# Fitting a nanobody to a charged surface of helices and strands

How does a binder grip a surface where charged and greasy side chains lie side by side? This site, on a bacterial nucleotidyltransferase domain-containing protein, combines acid-rich helices, a tryptophan and a neighboring strand. Covering the nonpolar groups is generally favorable, but polar groups that lose their water need new partners.

Target sequence: MRQEDILKIRRLLEHRREEHERVLWEEVDRITAAASELGIRRVILFGSLLEKKAGLTTDLDLIIVWDTPLSFLERTVELYRRLRPRVAADLLVYTPSEMERMADTPLVRRALEQGKVLYEA

Starting nanobody: EVQLVESGGGLVQPGGSLRLSCAASGSISDDDRVAWYRQAPGKGRELVAGISFIGSLYYADSVKGRFTISRDNAKNTLYLQMNSLRPEDTAVYYCAFRPLLIRAGEPFEYWGQGTLVTVSS

Here is the predicted structure of the unmutated complex.
Amino acid sequence: MRQEDILKIRRLLEHRREEHERVLWEEVDRITAAASELGIRRVILFGSLLEKKAGLTTDLDLIIVWDTPLSFLERTVELYRRLRPRVAADLLVYTPSEMERMADTPLVRRALEQGKVLYEA
Amino acid sequence: EVQLVESGGGLVQPGGSLRLSCAASGSISDDDRVAWYRQAPGKGRELVAGISFIGSLYYADSVKGRFTISRDNAKNTLYLQMNSLRPEDTAVYYCAFRPLLIRAGEPFEYWGQGTLVTVSS
């Protein structure tokens, strides 16, 4: 492969990475707006999007606090159905009481310490 | 509430430069997203440049290499340095601010009034 071709590929990949990051932030905007309409109590962003070196494969990782009688699996499926994420997204959907109980688990503690709250009711 | 006021627009010849400023009345933190948009006559508003809440920079392909977005948090001011201006850069330029945390009942985005940039020979 010629050196000129390598430089062109690097520029293309950088453009795709920048576009992917922009799309991830647009998706955050869309989900935050929907959260208000759905009666969601809190949305917390965590994971690799918070790093300054987000790559082409960076996913959207959200903890969503939703006061609902649905089971964990049912509410997770319901929110995926309603939000229809346009990017690869991991939605962790907890009730307020579950968030209180889960606060000391490694995943939730780290998300609360290093994450960013995007929405509060 | 944040209020945004743009300045620095005007008439300039092709190849010239302008520096747009956007003064914010409220505090803007490093966690908040800021951007410049533009709207040419008869066209839709387009994103020109932005700084994500993690500090990543974005530029539209049409301005990449010619425009530079920056901010001065001590002065609560966002800048757009525009070099090598072309007639197609003629538009009203708007600064925009999106807080990272959205609370129920608050606006999702704040906009300035716009400043006109005309590039004419």

All structures and binding effects described here are computed, not measured. Numbering runs sequentially along each chain and follows no antibody scheme. Each mutant is made from, and compared with, the best design so far, called the template.

## 1. Phe108 to Trp

Binder Phe108, in CDR3, rests against target Ala33. What does a larger ring do?

Result: Predicted binding is weaker, and the template stays. Trp108 reaches target Ala33 and Ser36. Binder Ser56 gains a hydrogen bond to the target's Lys52 backbone, while binder Ile54 loses target Trp25. The added bulk may disturb the fit elsewhere.

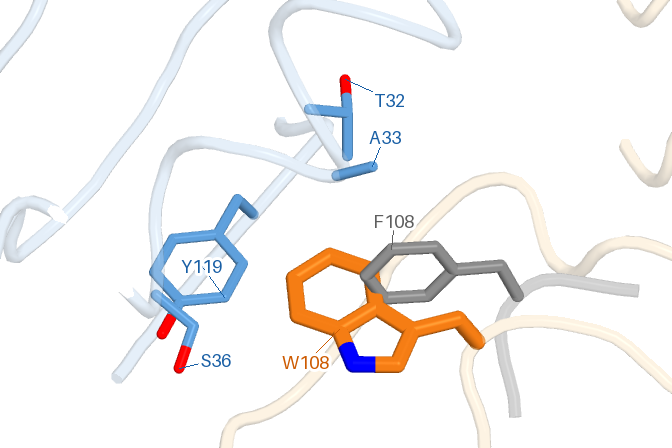
Phe108 to Trp beside target Thr32, Ala33, Ser36 and Tyr119, with the old side chain gray, the new one orange and target residues blue. Here and below, any dashes link polar atoms that lie close in one sampled model; only those that persist from model to model count as bonds in the text.

## 2. Arg98 to Gly

Arg98 in CDR3 lies against target Asp29 and forms a salt bridge with it. What follows from removing the side chain?

Result: The mutant is strongly disfavored by the calculation and is dropped. It has no reliable placement on the target, plausibly because glycine leaves Asp29 short of a positive partner.

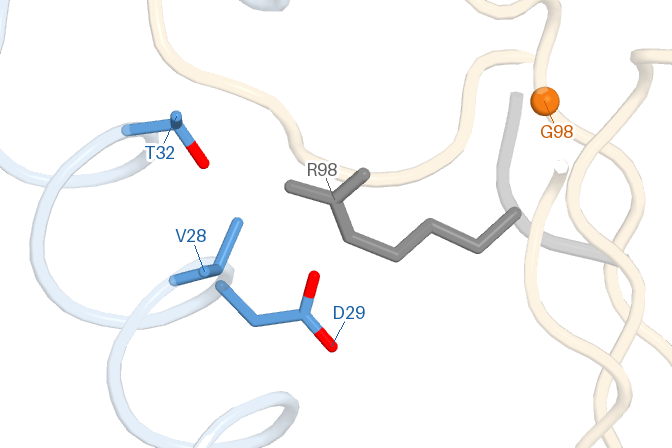
Arg98 to Gly near target Val28, Asp29 and Thr32.

## 3. Phe53 to Asp

Phe53 in CDR2 contacts target Trp25. How does a small acid fare there?

Result: By the model, this mutant is far less likely to bind, so Phe53 stays. No dependable complex emerges. A carboxylate is probably costly to bury beside tryptophan on an already acidic surface.

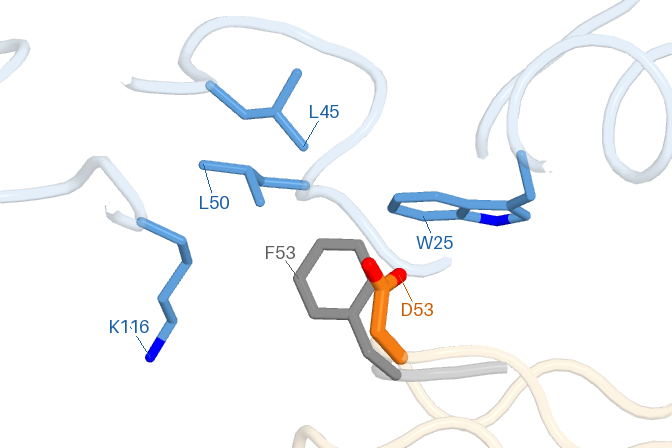
Phe53 to Asp, laid onto the template's pose, with target Trp25, Leu45, Leu50 and Lys116.

## 4. Ser52 to His

Ser52 in CDR2 only grazes target Glu21 and Trp25. What changes with histidine?

Result: Predicted binding is stronger, and this mutant becomes the template. His52 sits against Trp25. Binder Arg33 and Leu100 also gain that tryptophan as Ile54 loses it, and binder Phe53 reaches target Lys116. The imidazole ring likely fills space that serine leaves open.

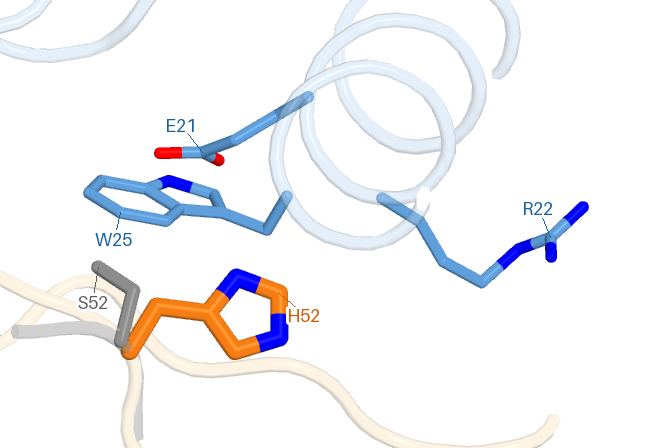
Ser52 to His with target Glu21, Arg22 and Trp25.

## 5. Asp31 to Asn and Phe108 to Pro

Asp31 in CDR1 forms a salt bridge with target Lys116, and binder Phe108 touches target Ala33. How do an amide and a proline compare?

Result: The calculation strongly disfavors the pair, and neither is kept. Asn31 hardly meets Lys116, Pro108 holds no lasting contact, and binder Arg33 and Leu100 lose target Trp25. Lost charge pairing, lost packing or both could be responsible.

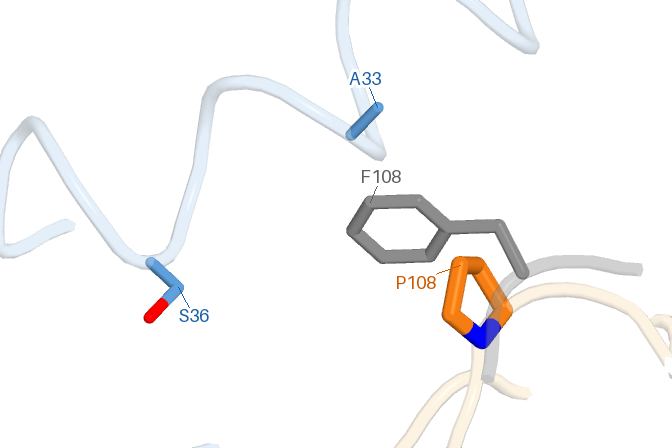
Phe108 to Pro near target Ala33 and Ser36.

## 6. His52 to Lys and Arg98 to Phe

Binder His52 lies on target Trp25, while binder Arg98 pairs with target Asp29. What if the first becomes a cation and the second an aromatic ring?

Result: Predicted binding is much weaker, leaving the template unchanged. The model finds no convincing arrangement. Phenylalanine cannot form the salt bridge and lysine offers Trp25 no flat face, but their effects cannot be separated.

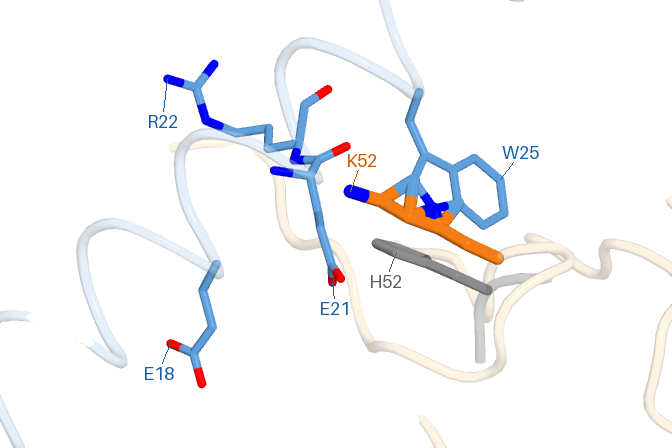
His52 to Lys among target Glu18, Glu21, Arg22 and Trp25.

## 7. Arg103 to Ala

Arg103 in CDR3 makes a salt bridge with target Glu120. What does trimming it to alanine do?

Result: The model rates binding far less likely, and Arg103 is retained. The nanobody's position becomes uncertain, suggesting that this charge pair helps hold CDR3 on the target strand.

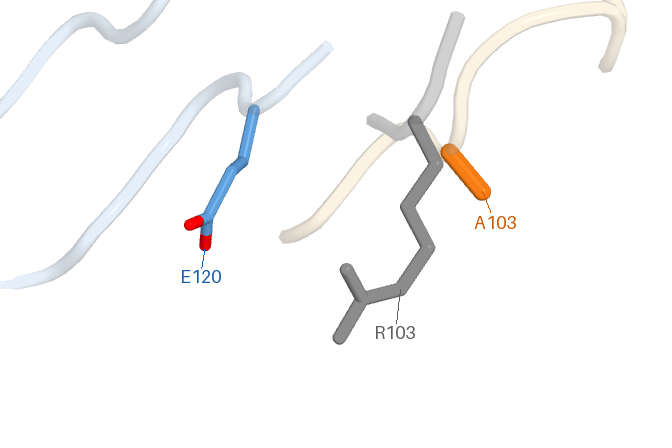
Arg103 to Ala beside target Glu120.

## 8. Asp31 to Phe and Arg98 to Leu

Binder Asp31 and Arg98 pair with target Lys116 and Asp29, respectively. How do hydrophobic replacements fare?

Result: They are heavily disfavored by the calculation and are set aside. No trustworthy binding geometry appears, probably because nonpolar side chains cannot compensate the target's charges. Each substitution's share is unknown.

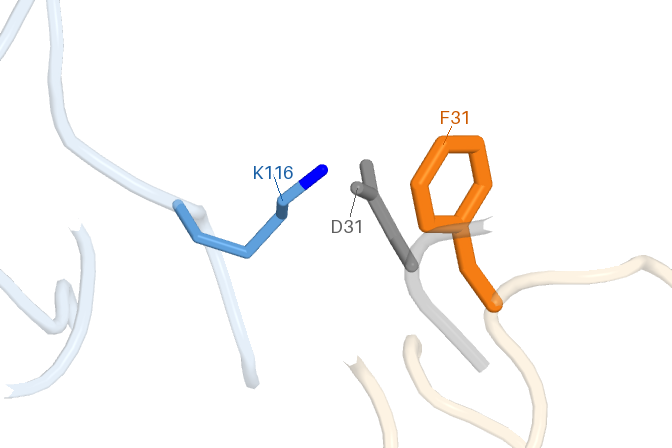
Asp31 to Phe beside target Lys116.

## 9. Arg98 to Tyr

What happens when tyrosine, a hydrogen-bond donor, replaces binder Arg98 opposite its salt-bridge partner, target Asp29?

Result: Predicted binding is far weaker, so Arg98 remains. The model cannot settle on a complex. As with glycine, the missing positive charge is the likely cause, and neither bulk nor a hydroxyl seems to replace it.

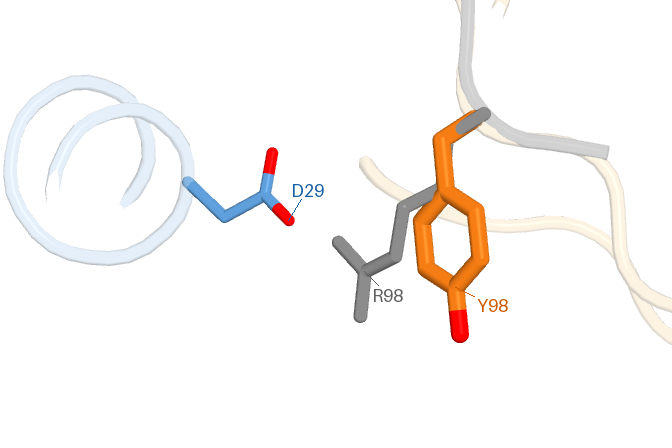
Arg98 to Tyr beside target Asp29.

## 10. Phe53 to Ala and Ile102 to Val

Binder Phe53 touches target Trp25, Leu50 and Lys116. Ile102 in CDR3 contacts target Thr32 and Tyr119, and its backbone hydrogen-bonds to that of target Leu118 and Glu120. What comes of shrinking both?

Result: The calculation favors this mutant, and both substitutions enter the template. Ala53 still meets Trp25, Val102 keeps Thr32 and the backbone bonds, and binder His52 gains target Glu21. Smaller side chains may let the loops settle better, though neither substitution can be credited alone. The earlier Asp53 penalty now looks more like a matter of charge than of the missing ring.

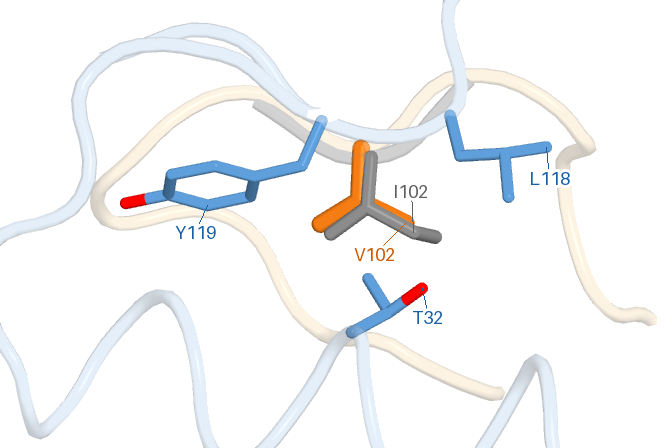
Ile102 to Val with target Thr32, Leu118 and Tyr119.

## 11. Arg33 to Tyr

Arg33 in CDR1 lies along target Trp25 and forms a salt bridge with target Asp29. How does an aromatic side chain compare?

Result: Binding is much less likely by the model, and the template holds. Tyr33 only brushes Asp29, and binder His52 loses target Glu21. Arginine probably suits this spot because it serves both the ring and the acid.

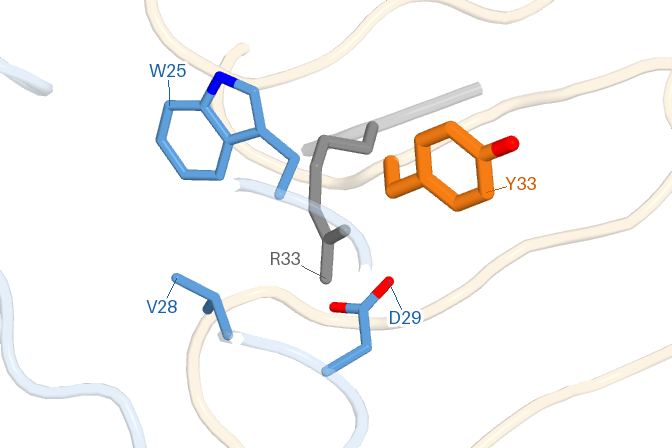
Arg33 to Tyr near target Trp25, Val28 and Asp29.

## 12. Tyr58 to Met and Leu100 to Thr

Tyr58 in CDR2 hydrogen-bonds to target Glu19 and leans on target Arg22. Leu100 in CDR3 covers target Lys116 and Leu118. What do methionine and threonine bring?

Result: Much weaker predicted binding rules the pair out. Met58 keeps only Arg22, Thr100 keeps only Lys116, and binder His52 parts from target Glu21. The lost hydrogen bond and reduced nonpolar cover may both contribute.

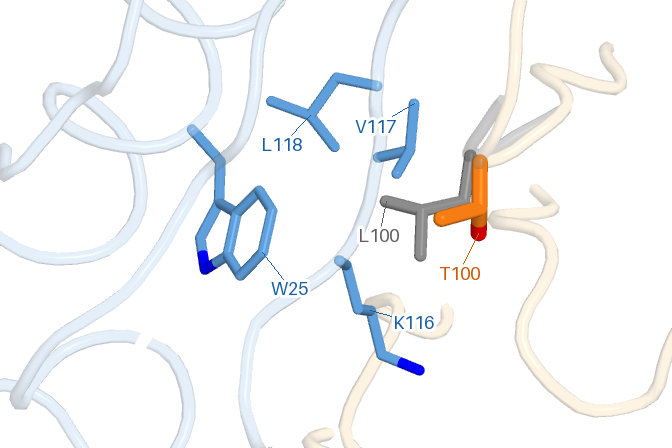
Leu100 to Thr with target Trp25, Lys116, Val117 and Leu118.

## 13. Leu101 to Pro

Leu101 in CDR3 sits against target Val117 and Tyr119. What is the effect of proline?

Result: Predicted binding is about the same, and the template keeps leucine. Pro101 touches the target from Val117 through Glu120. Binder Ser56 gains target Trp25, but binder Arg33 loses it and binder His52 loses target Glu21. These gains and losses may cancel.

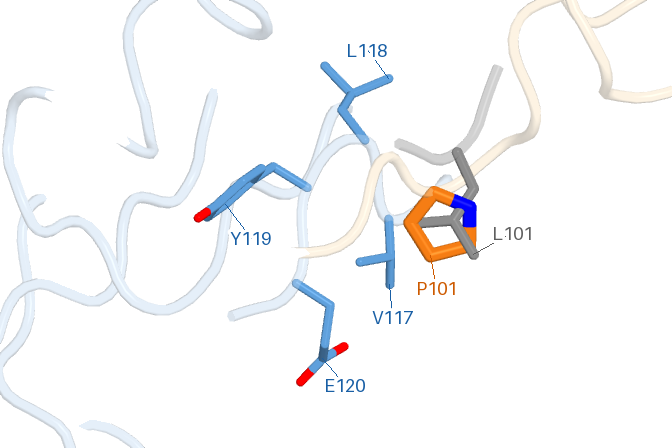
Leu101 to Pro along target Val117, Leu118, Tyr119 and Glu120.

## 14. Phe108 to Gln

Binder Phe108 now contacts target Thr32 and Ala33. How does a flexible amide fare?

Result: By the model, the mutant is more likely to bind, and it becomes the template. Gln108 preserves those contacts and adds a hydrogen bond to the backbone of target Asp29. This helical patch appears to reward polar pairing over tryptophan's extra bulk.

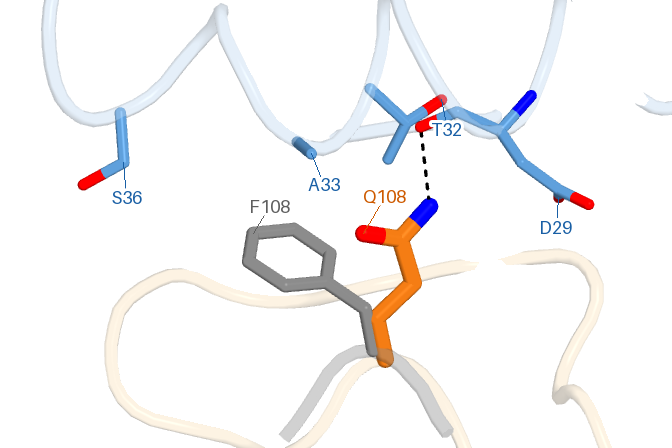
Phe108 to Gln with target Asp29, Thr32, Ala33 and Ser36.

## 15. Leu101 to Gly

What if binder Leu101 gives up the side chain that meets target Val117 and Tyr119?

Result: The substitution is strongly disfavored by the calculation and is not kept. The nanobody shifts, Gly101 only skims target Ala33, and binder Leu100 and Val102 lose target Trp25 and Tyr119, respectively. Since proline is tolerated, glycine probably offers too little nonpolar surface or too much flexibility.

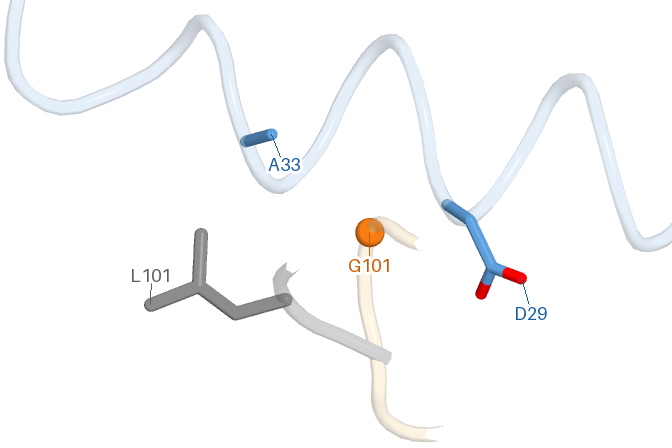
Leu101 to Gly near target Asp29 and Ala33, with the template laid onto the new pose.

## What does this target want from a binder?

The best design is mutant 14, which carries Ser52 to His, Phe53 to Ala, Ile102 to Val and Phe108 to Gln. Its predicted binding is far stronger than the starting nanobody's, and its interface is modelled with confidence.

Final sequence: EVQLVESGGGLVQPGGSLRLSCAASGSISDDDRVAWYRQAPGKGRELVAGIHAIGSLYYADSVKGRFTISRDNAKNTLYLQMNSLRPEDTAVYYCAFRPLLVRAGEPQEYWGQGTLVTVSS

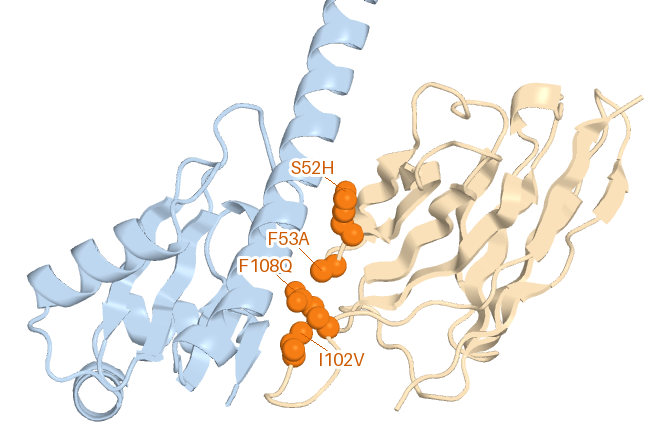
The final complex, with the target pale blue, the binder pale orange and side chains that differ from the start as orange spheres.

The predictions favor matched charges: binder Arg33 and Arg98 at target Asp29, and binder Arg103 at target Glu120. Binder Asp31, opposite target Lys116, also seems worth keeping, as do binder Tyr58 and Leu100, though these are changed only in double mutants.

Around target Trp25, the model prefers histidine at binder position 52 and accepts a small nonpolar residue at 53. Along the target strand, it favors nonpolar side chains at binder positions 100 to 102, with backbone pairing from binder Val102 and Ala104. At binder position 108, it favors an amide that both packs and hydrogen-bonds.

The calculations argue against neutralizing the binder's interface arginines, placing an acid at 53, enlarging 108 to tryptophan or stripping 101 to glycine.